Biochemist: The target is a bacterial 2-iminobutanoate/2-iminopropanoate deaminase, and the binder is a nanobody.

The target sequence is: MTLPTFSMVDTAPTPVGPFSHAAEADGWVFLTGQMPTDPADDTKPLPEGVEAQTRRVMDNLILVLEGIGLSLDNVVSVRIFLTEFKRDYAAMNEVYKSYFLPKPLPARTCVGVTGLARDALVEIDFVAKR

The starting design is: EVQLLESGGGLVQPGGSLRLSCAASGFTFRIYNMSWVRQAPGKGPEWVSGINQDGGDTYYADSVKGRFTISRDNSKNTLYLQMNSLRAEDTAVYYCARTGGNIETVNPPYRGQGTLVTVSS

Co-folded model of the target and the binder:
């Protein structure tokens, strides 16, 4: 049995907890959830508002993807977590869809949650396939 | 593939100015921190300047503060270094670099082939 491989990407934000940026088994790649932290300095305040935070989260996920030789074209499944679901859902979606359209959209789950680290408004993770 | 192509180097007298450019391709330029690193003949590399993704934060080595200005144009995938009041000790090959979380690294994993700046009377 071949164990999974684990990757850290030096251009992506330093993990705020005990996890890898990506884990891979049999061509399936699981990206850790990304927060809207600054990849150069995670002590900076988060961007204000869900639109700016979604943009930062998506860009952080792209940093990880590119660091392991993938792109948004490889994304199969997406999970989106919002702390203010009713307020922020529409604005988050406008930013989110701009990263994929006009190409096909991945599968997705989007839910409201009680809270995210650092009082973030949004966190997103990807499952990708090589 | 990641490609970084520096240009704008040359021979200049002390006190003169040069503007370096770096054309980037093969990656999503606007989301990466970028930097300039230089290496004088026979010496180890020296970090010169860094800039965050949108250009809102800029960083300079003490040796160049007030004389050099880093900038970027994300619509053209281009990084710049304006060098004013040049001194003989600025003579080096200047490398454009894509940097990770350590903007001030002297050994970035991706850098171009460099452009030579010679400051001489």

How does this design sit on the target?

Structural biologist: All the structures and binding outcomes here are computed predictions, with nothing measured. Numbering runs sequentially along each chain, without an antibody scheme.

The binder's CDR1 lies against a target helix. Its T28 hydrogen-bonds to target E66 through both backbone and side chain, R30 forms a salt bridge with target D59, and I31 rests against target D59, I62 and L63. Binder Y32 contacts target T11, L63 and E66, with a hydrogen bond to the last. Two more links reach the target's loops: D57 in CDR2 pairs with target K44, and G101 in CDR3 makes a backbone-to-backbone hydrogen bond with target D10. Each step is compared with the parent, meaning the best design so far.

Biochemist: What does Y32→F do?

Structural biologist: It is predicted to be very harmful. Phenylalanine keeps the ring but lacks the hydroxyl that bonds to target E66. That loss may matter when a large ring still has to fit here, but the variant has no reliable pose to confirm it. The parent keeps Y32.

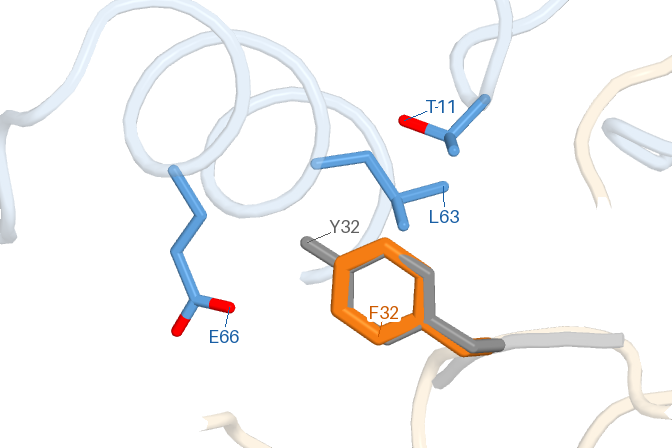
Y32→F beside target T11, L63 and E66, with the old side chain in gray, the new one in orange and target residues in blue. Dashes in these pictures mark polar contacts in a single prediction; only those that persist from model to model count as bonds in the text.

Biochemist: And G100→T, in CDR3?

Structural biologist: That is predicted to be harmless, with no real change. Glycine only grazes target D10 and T11, whereas threonine settles against D10. Meanwhile, binder Y32 stops packing against target E66. There seems to be room for a side chain, but the edit isn't kept.

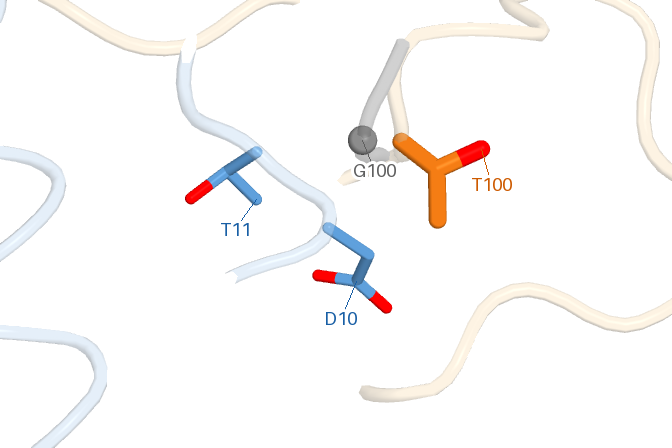
G100→T with target D10 and T11.

Biochemist: What about its neighbor, G101→L?

Structural biologist: Also harmless in the prediction, and no better. The backbone hydrogen bond to target D10 survives, since it needs no particular side chain, and leucine adds contact with target A40. The parent stays.

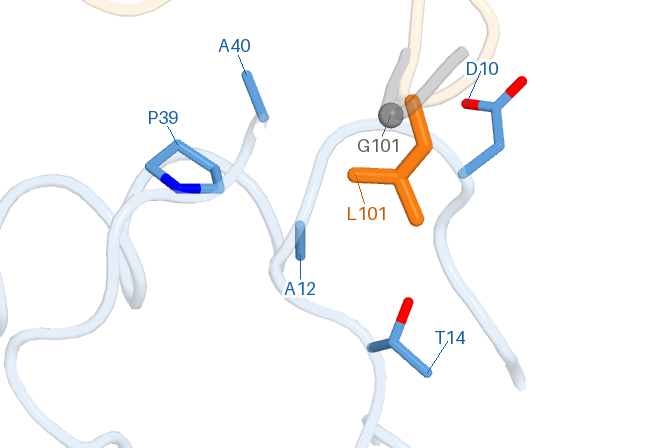
G101→L among target D10, A12, T14, P39 and A40.

Biochemist: How does T28→Y + R30→H fare?

Structural biologist: The pair is predicted to be severely harmful, and is dropped. In the parent, these binder residues supply hydrogen bonds to target E66 and the salt bridge to target D59. Tyrosine is much bulkier than threonine, while histidine is shorter than arginine and mostly uncharged. The variant can't be placed with confidence, and this step alone can't divide the blame.

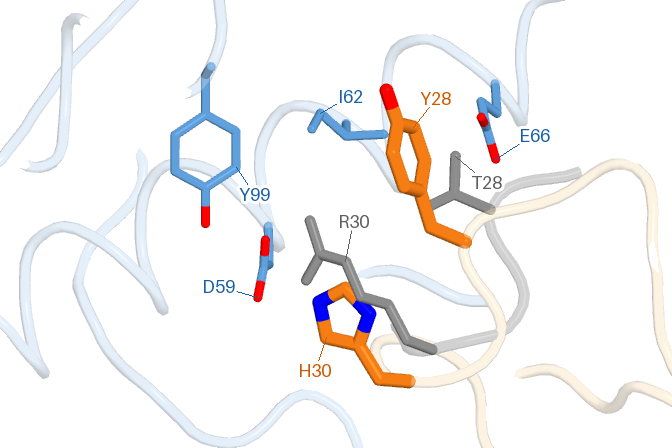
T28→Y + R30→H near target D59, I62, E66 and Y99.

Biochemist: What happens with G100→A + G101→I?

Structural biologist: They are predicted to be harmless, leaving the design about level. Both new side chains touch target D10, and position 101 retains its backbone bond to it, while binder Y32 loses its packing against target E66. Neither edit goes forward.

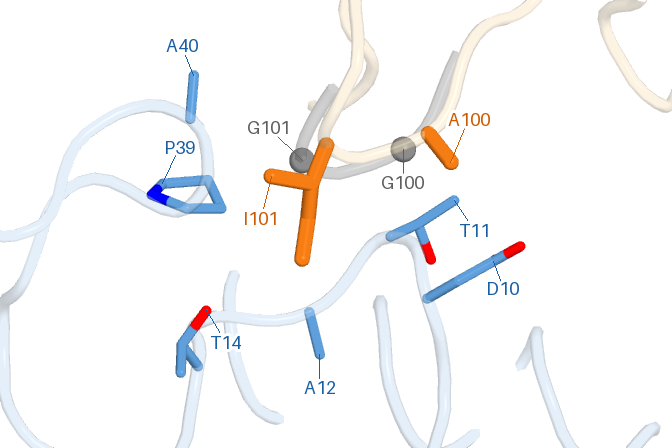
G100→A + G101→I with target D10, T11, A12, T14, P39 and A40.

Biochemist: And G100→E + G101→Y, at the same positions?

Structural biologist: That combination is predicted to be strongly harmful, so the glycines stay. They sit beside target D10, where a glutamate might be repelled or a tyrosine might crowd the loop. With two edits and no trustworthy pose, both ideas remain inferences.

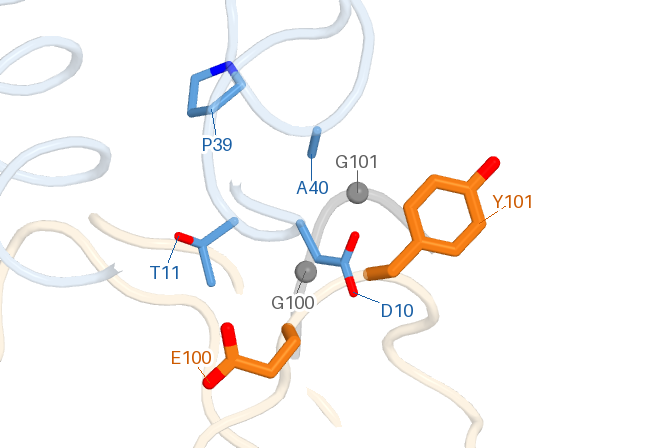
G100→E + G101→Y near target D10, T11, P39 and A40.

Biochemist: Back in CDR1, what about Y32→T?

Structural biologist: It is predicted to be harmless, roughly matching the parent without replacing it. Threonine gives up tyrosine's packing and its bond to target E66, and only brushes target L63. Elsewhere, binder G101 switches its backbone bond from target D10 to P39, and binder P109 comes against target D10. That rearrangement may compensate. So the hydroxyl's bond to E66 isn't indispensable, and its loss can't fully explain the phenylalanine result.

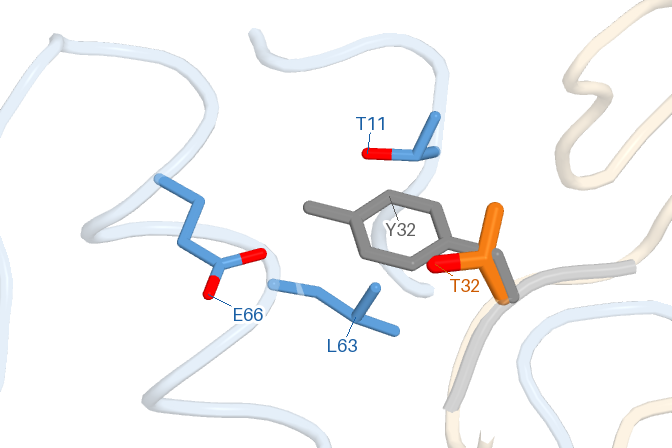
Y32→T beside target T11, L63 and E66.

Biochemist: What does T99→S + G100→F give?

Structural biologist: The prediction is harmless, with little difference either way. Binder position 99 just skims target T11 before and after, while phenylalanine turns glycine's faint contact with target D10 and T11 into real packing. Added contact here again brings no advantage, and the parent stands.

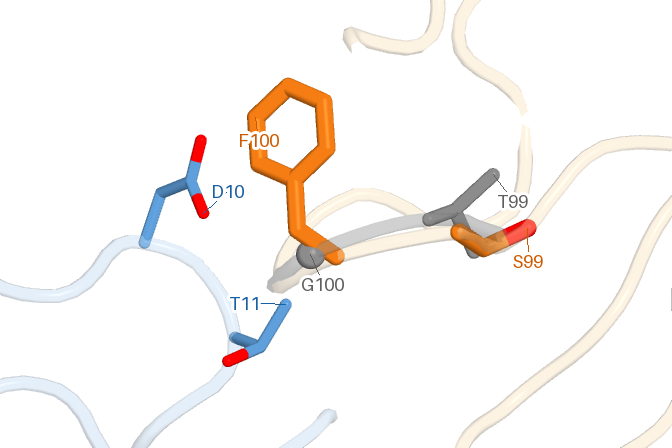
T99→S + G100→F with target D10 and T11.

Biochemist: And T28→Y by itself?

Structural biologist: Even alone, it is predicted to be very harmful. No dependable pose emerges, but plausibly the small threonine lets both its hydroxyl and its backbone reach target E66, which tyrosine's distant hydroxyl couldn't reproduce. This edit is enough to account for the earlier pair's decline, leaving the effect of R30→H unknown. T28 stays.

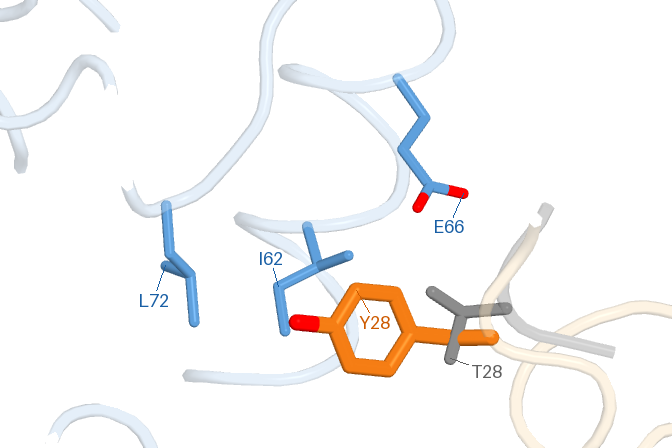
T28→Y near target I62, E66 and L72.

Biochemist: In CDR2, how does N52→R + Q53→Y do?

Structural biologist: This step is predicted to be helpful. Binder N52 has no consistent target contact, and Q53 hardly reaches target D38 and P39. Now arginine forms a salt bridge with D38 and lies along target K44, despite their shared positive charge. Tyrosine hydrogen-bonds to D38 and packs against target D38, P39 and A40. The larger side chains seem to suit a loop offering both a carboxylate and small nonpolar surfaces, though neither edit can take sole credit. Both enter the new parent.

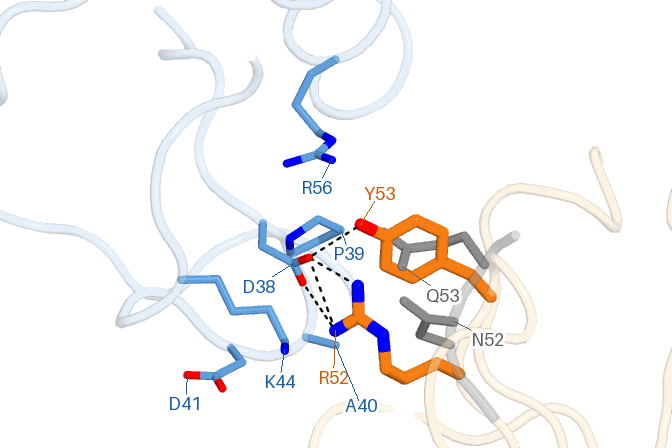
N52→R + Q53→Y with target D38, P39, A40, D41, K44 and R56.

Biochemist: On that parent, what does I31→Y do?

Structural biologist: It is predicted to be highly harmful, and is set aside. Isoleucine fits against D59, I62 and L63 on the target helix. A long ring with a polar tip may be too much for that spot, although the variant's placement is too uncertain to show it.

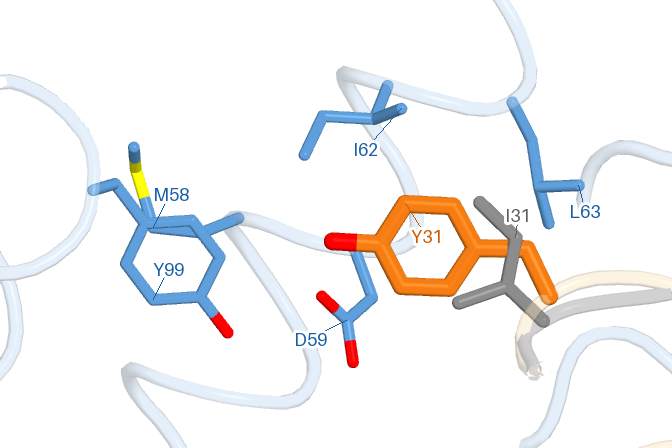
I31→Y laid onto the parent's pose, with target M58, D59, I62, L63 and Y99.

Biochemist: And I31→L?

Structural biologist: Leucine is predicted to be helpful, and joins the parent. It touches the same target D59, I62 and L63, while binder D57 loses its salt bridge to target K44. Those contacts don't explain the gain. Perhaps branching farther from the backbone lets the same hydrophobic volume fit the helix better.

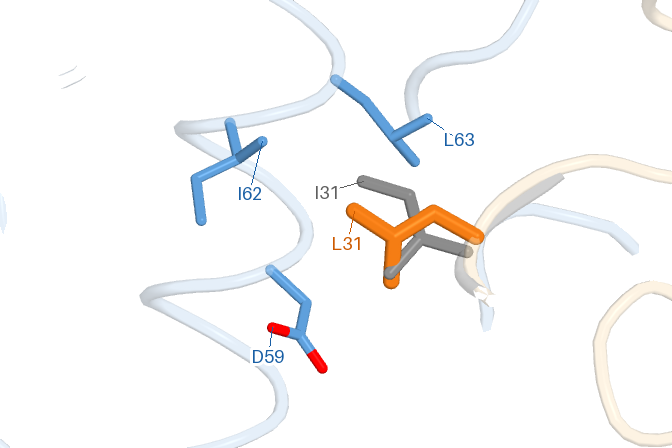
I31→L against target D59, I62 and L63.

Biochemist: What about Y32→I now?

Structural biologist: That is predicted to be very harmful. In this parent, tyrosine contacts target T11 and L63 and bonds to target E66, whereas isoleucine retains only the T11 contact. Threonine sheds those interactions without penalty, though on a different parent, so lost contacts are at best a partial explanation. Y32 is retained.

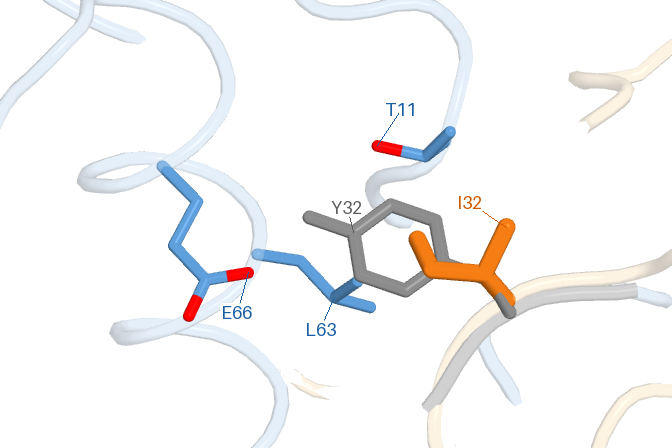
Y32→I beside target T11, L63 and E66.

Biochemist: How does R52→W come out?

Structural biologist: Severely harmful, according to the prediction. Tryptophan can't replace arginine's salt bridge to target D38, and its rigid rings may fit poorly beside target K44. There is no reliable pose to check that against. The parent is unchanged.

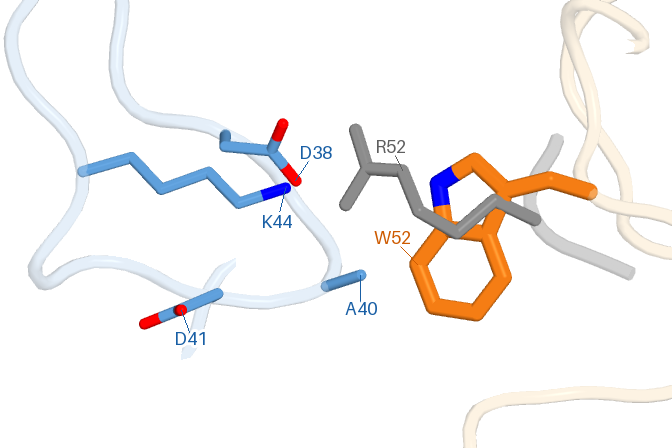
R52→W near target D38, A40, D41 and K44.

Biochemist: And R52→H?

Structural biologist: It too is predicted to be strongly harmful. Histidine only grazes target D38 and A40, with no salt bridge or packing against target K44. Binder Y53 also loses contact with A40. Two like-charge pairings disappear, binder R52 with target K44 and binder D54 with target D38, but that apparently can't compensate. Both replacements suggest that arginine's reach and charge matter, and it stays.

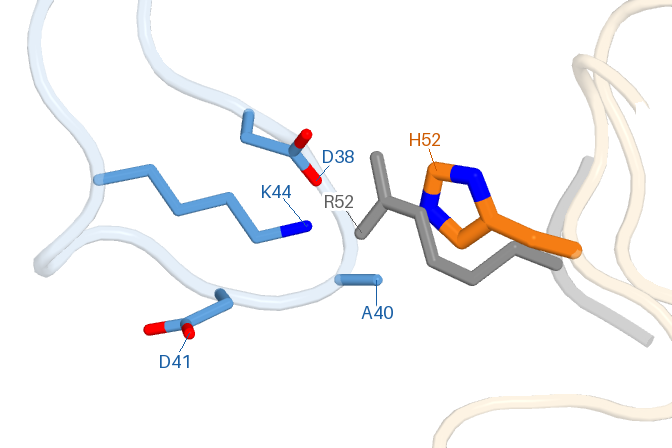
R52→H near target D38, A40, D41 and K44.

Biochemist: What happens with Y53→Q + G100→P?

Structural biologist: Together they are predicted to be very harmful. Glutamine holds none of tyrosine's contacts with target D38, P39 and A40, while proline presses against target D10, which glycine only brushes. Binder D57 regains its salt bridge to target K44, R52 stops packing there, and binder D54 is no longer close to D38. Losing tyrosine is a plausible cause, but proline could also strain CDR3. Neither edit is kept.

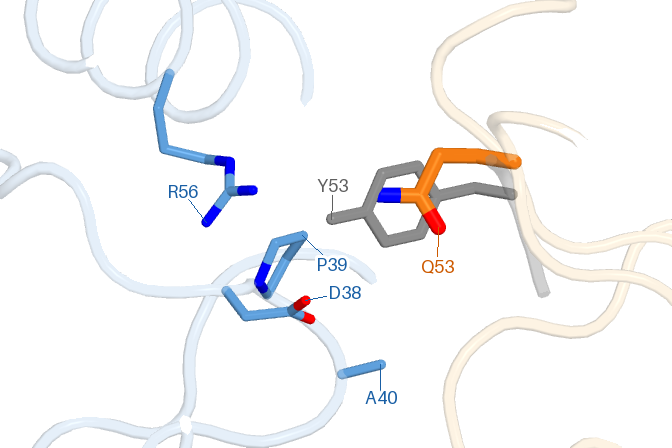
Y53→Q with target D38, P39, A40 and R56.

Biochemist: What does G101→K do?

Structural biologist: It is predicted to be helpful, and is carried forward. In this parent, glycine scarcely touches target D10. Lysine bonds to D10 through its own backbone, packs against target D10 and T14, and uses its side chain to hydrogen-bond to the backbone of target D10, A12 and P39. Its flexible chain and ammonium tip appear well suited to reaching carbonyls on two target loops. Leucine and isoleucine lack such a tip, which may explain their lack of benefit, though they belong to variants of an earlier parent.

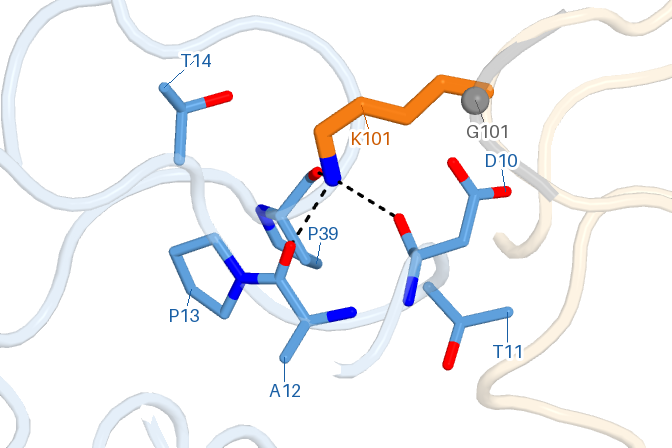
G101→K among target D10, T11, A12, P13, T14 and P39.

Biochemist: Which design is best overall?

Structural biologist: The one carrying I31→L + N52→R + Q53→Y + G101→K. It is predicted to be far better than the start, with a confidently modelled interface.

Its sequence is: EVQLLESGGGLVQPGGSLRLSCAASGFTFRLYNMSWVRQAPGKGPEWVSGIRYDGGDTYYADSVKGRFTISRDNSKNTLYLQMNSLRAEDTAVYYCARTGKNIETVNPPYRGQGTLVTVSS

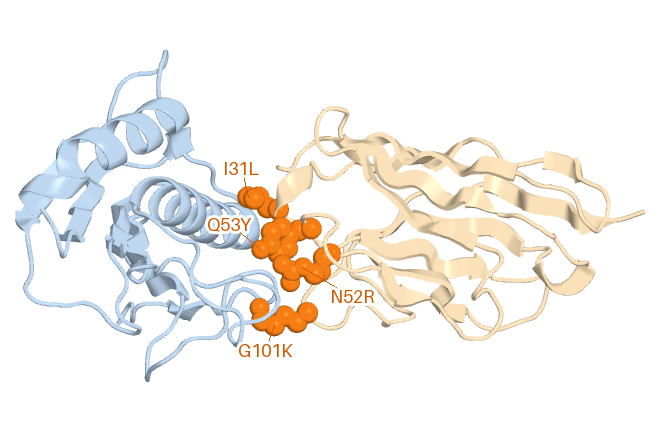
The whole final complex, with the target in pale blue, the binder in pale orange and the side chains that differ from the start as orange spheres.

Biochemist: So what does this target want from a binder?

Structural biologist: Along the target helix, the predictions favor a small hydrogen-bonding threonine at binder position 28 facing E66, and leucine at 31 against D59, I62 and L63. Binder R30 pairs with target D59, though no edit tests it alone. At binder position 32 they support tyrosine, with threonine tolerated in the starting design.

On the target loops, they favor a long, positive arginine at binder position 52 for target D38, alongside tyrosine at 53 to cover target D38 through A40. At binder position 101 they favor lysine, donating hydrogen bonds to the target backbone. Extra packing from position 100 shows no benefit.

On the binder, they argue against tyrosine at 28 or 31, phenylalanine or isoleucine at 32, and tryptophan or histidine at 52. They also disfavor G100→E + G101→Y and Y53→Q + G100→P, although those can be judged only as pairs.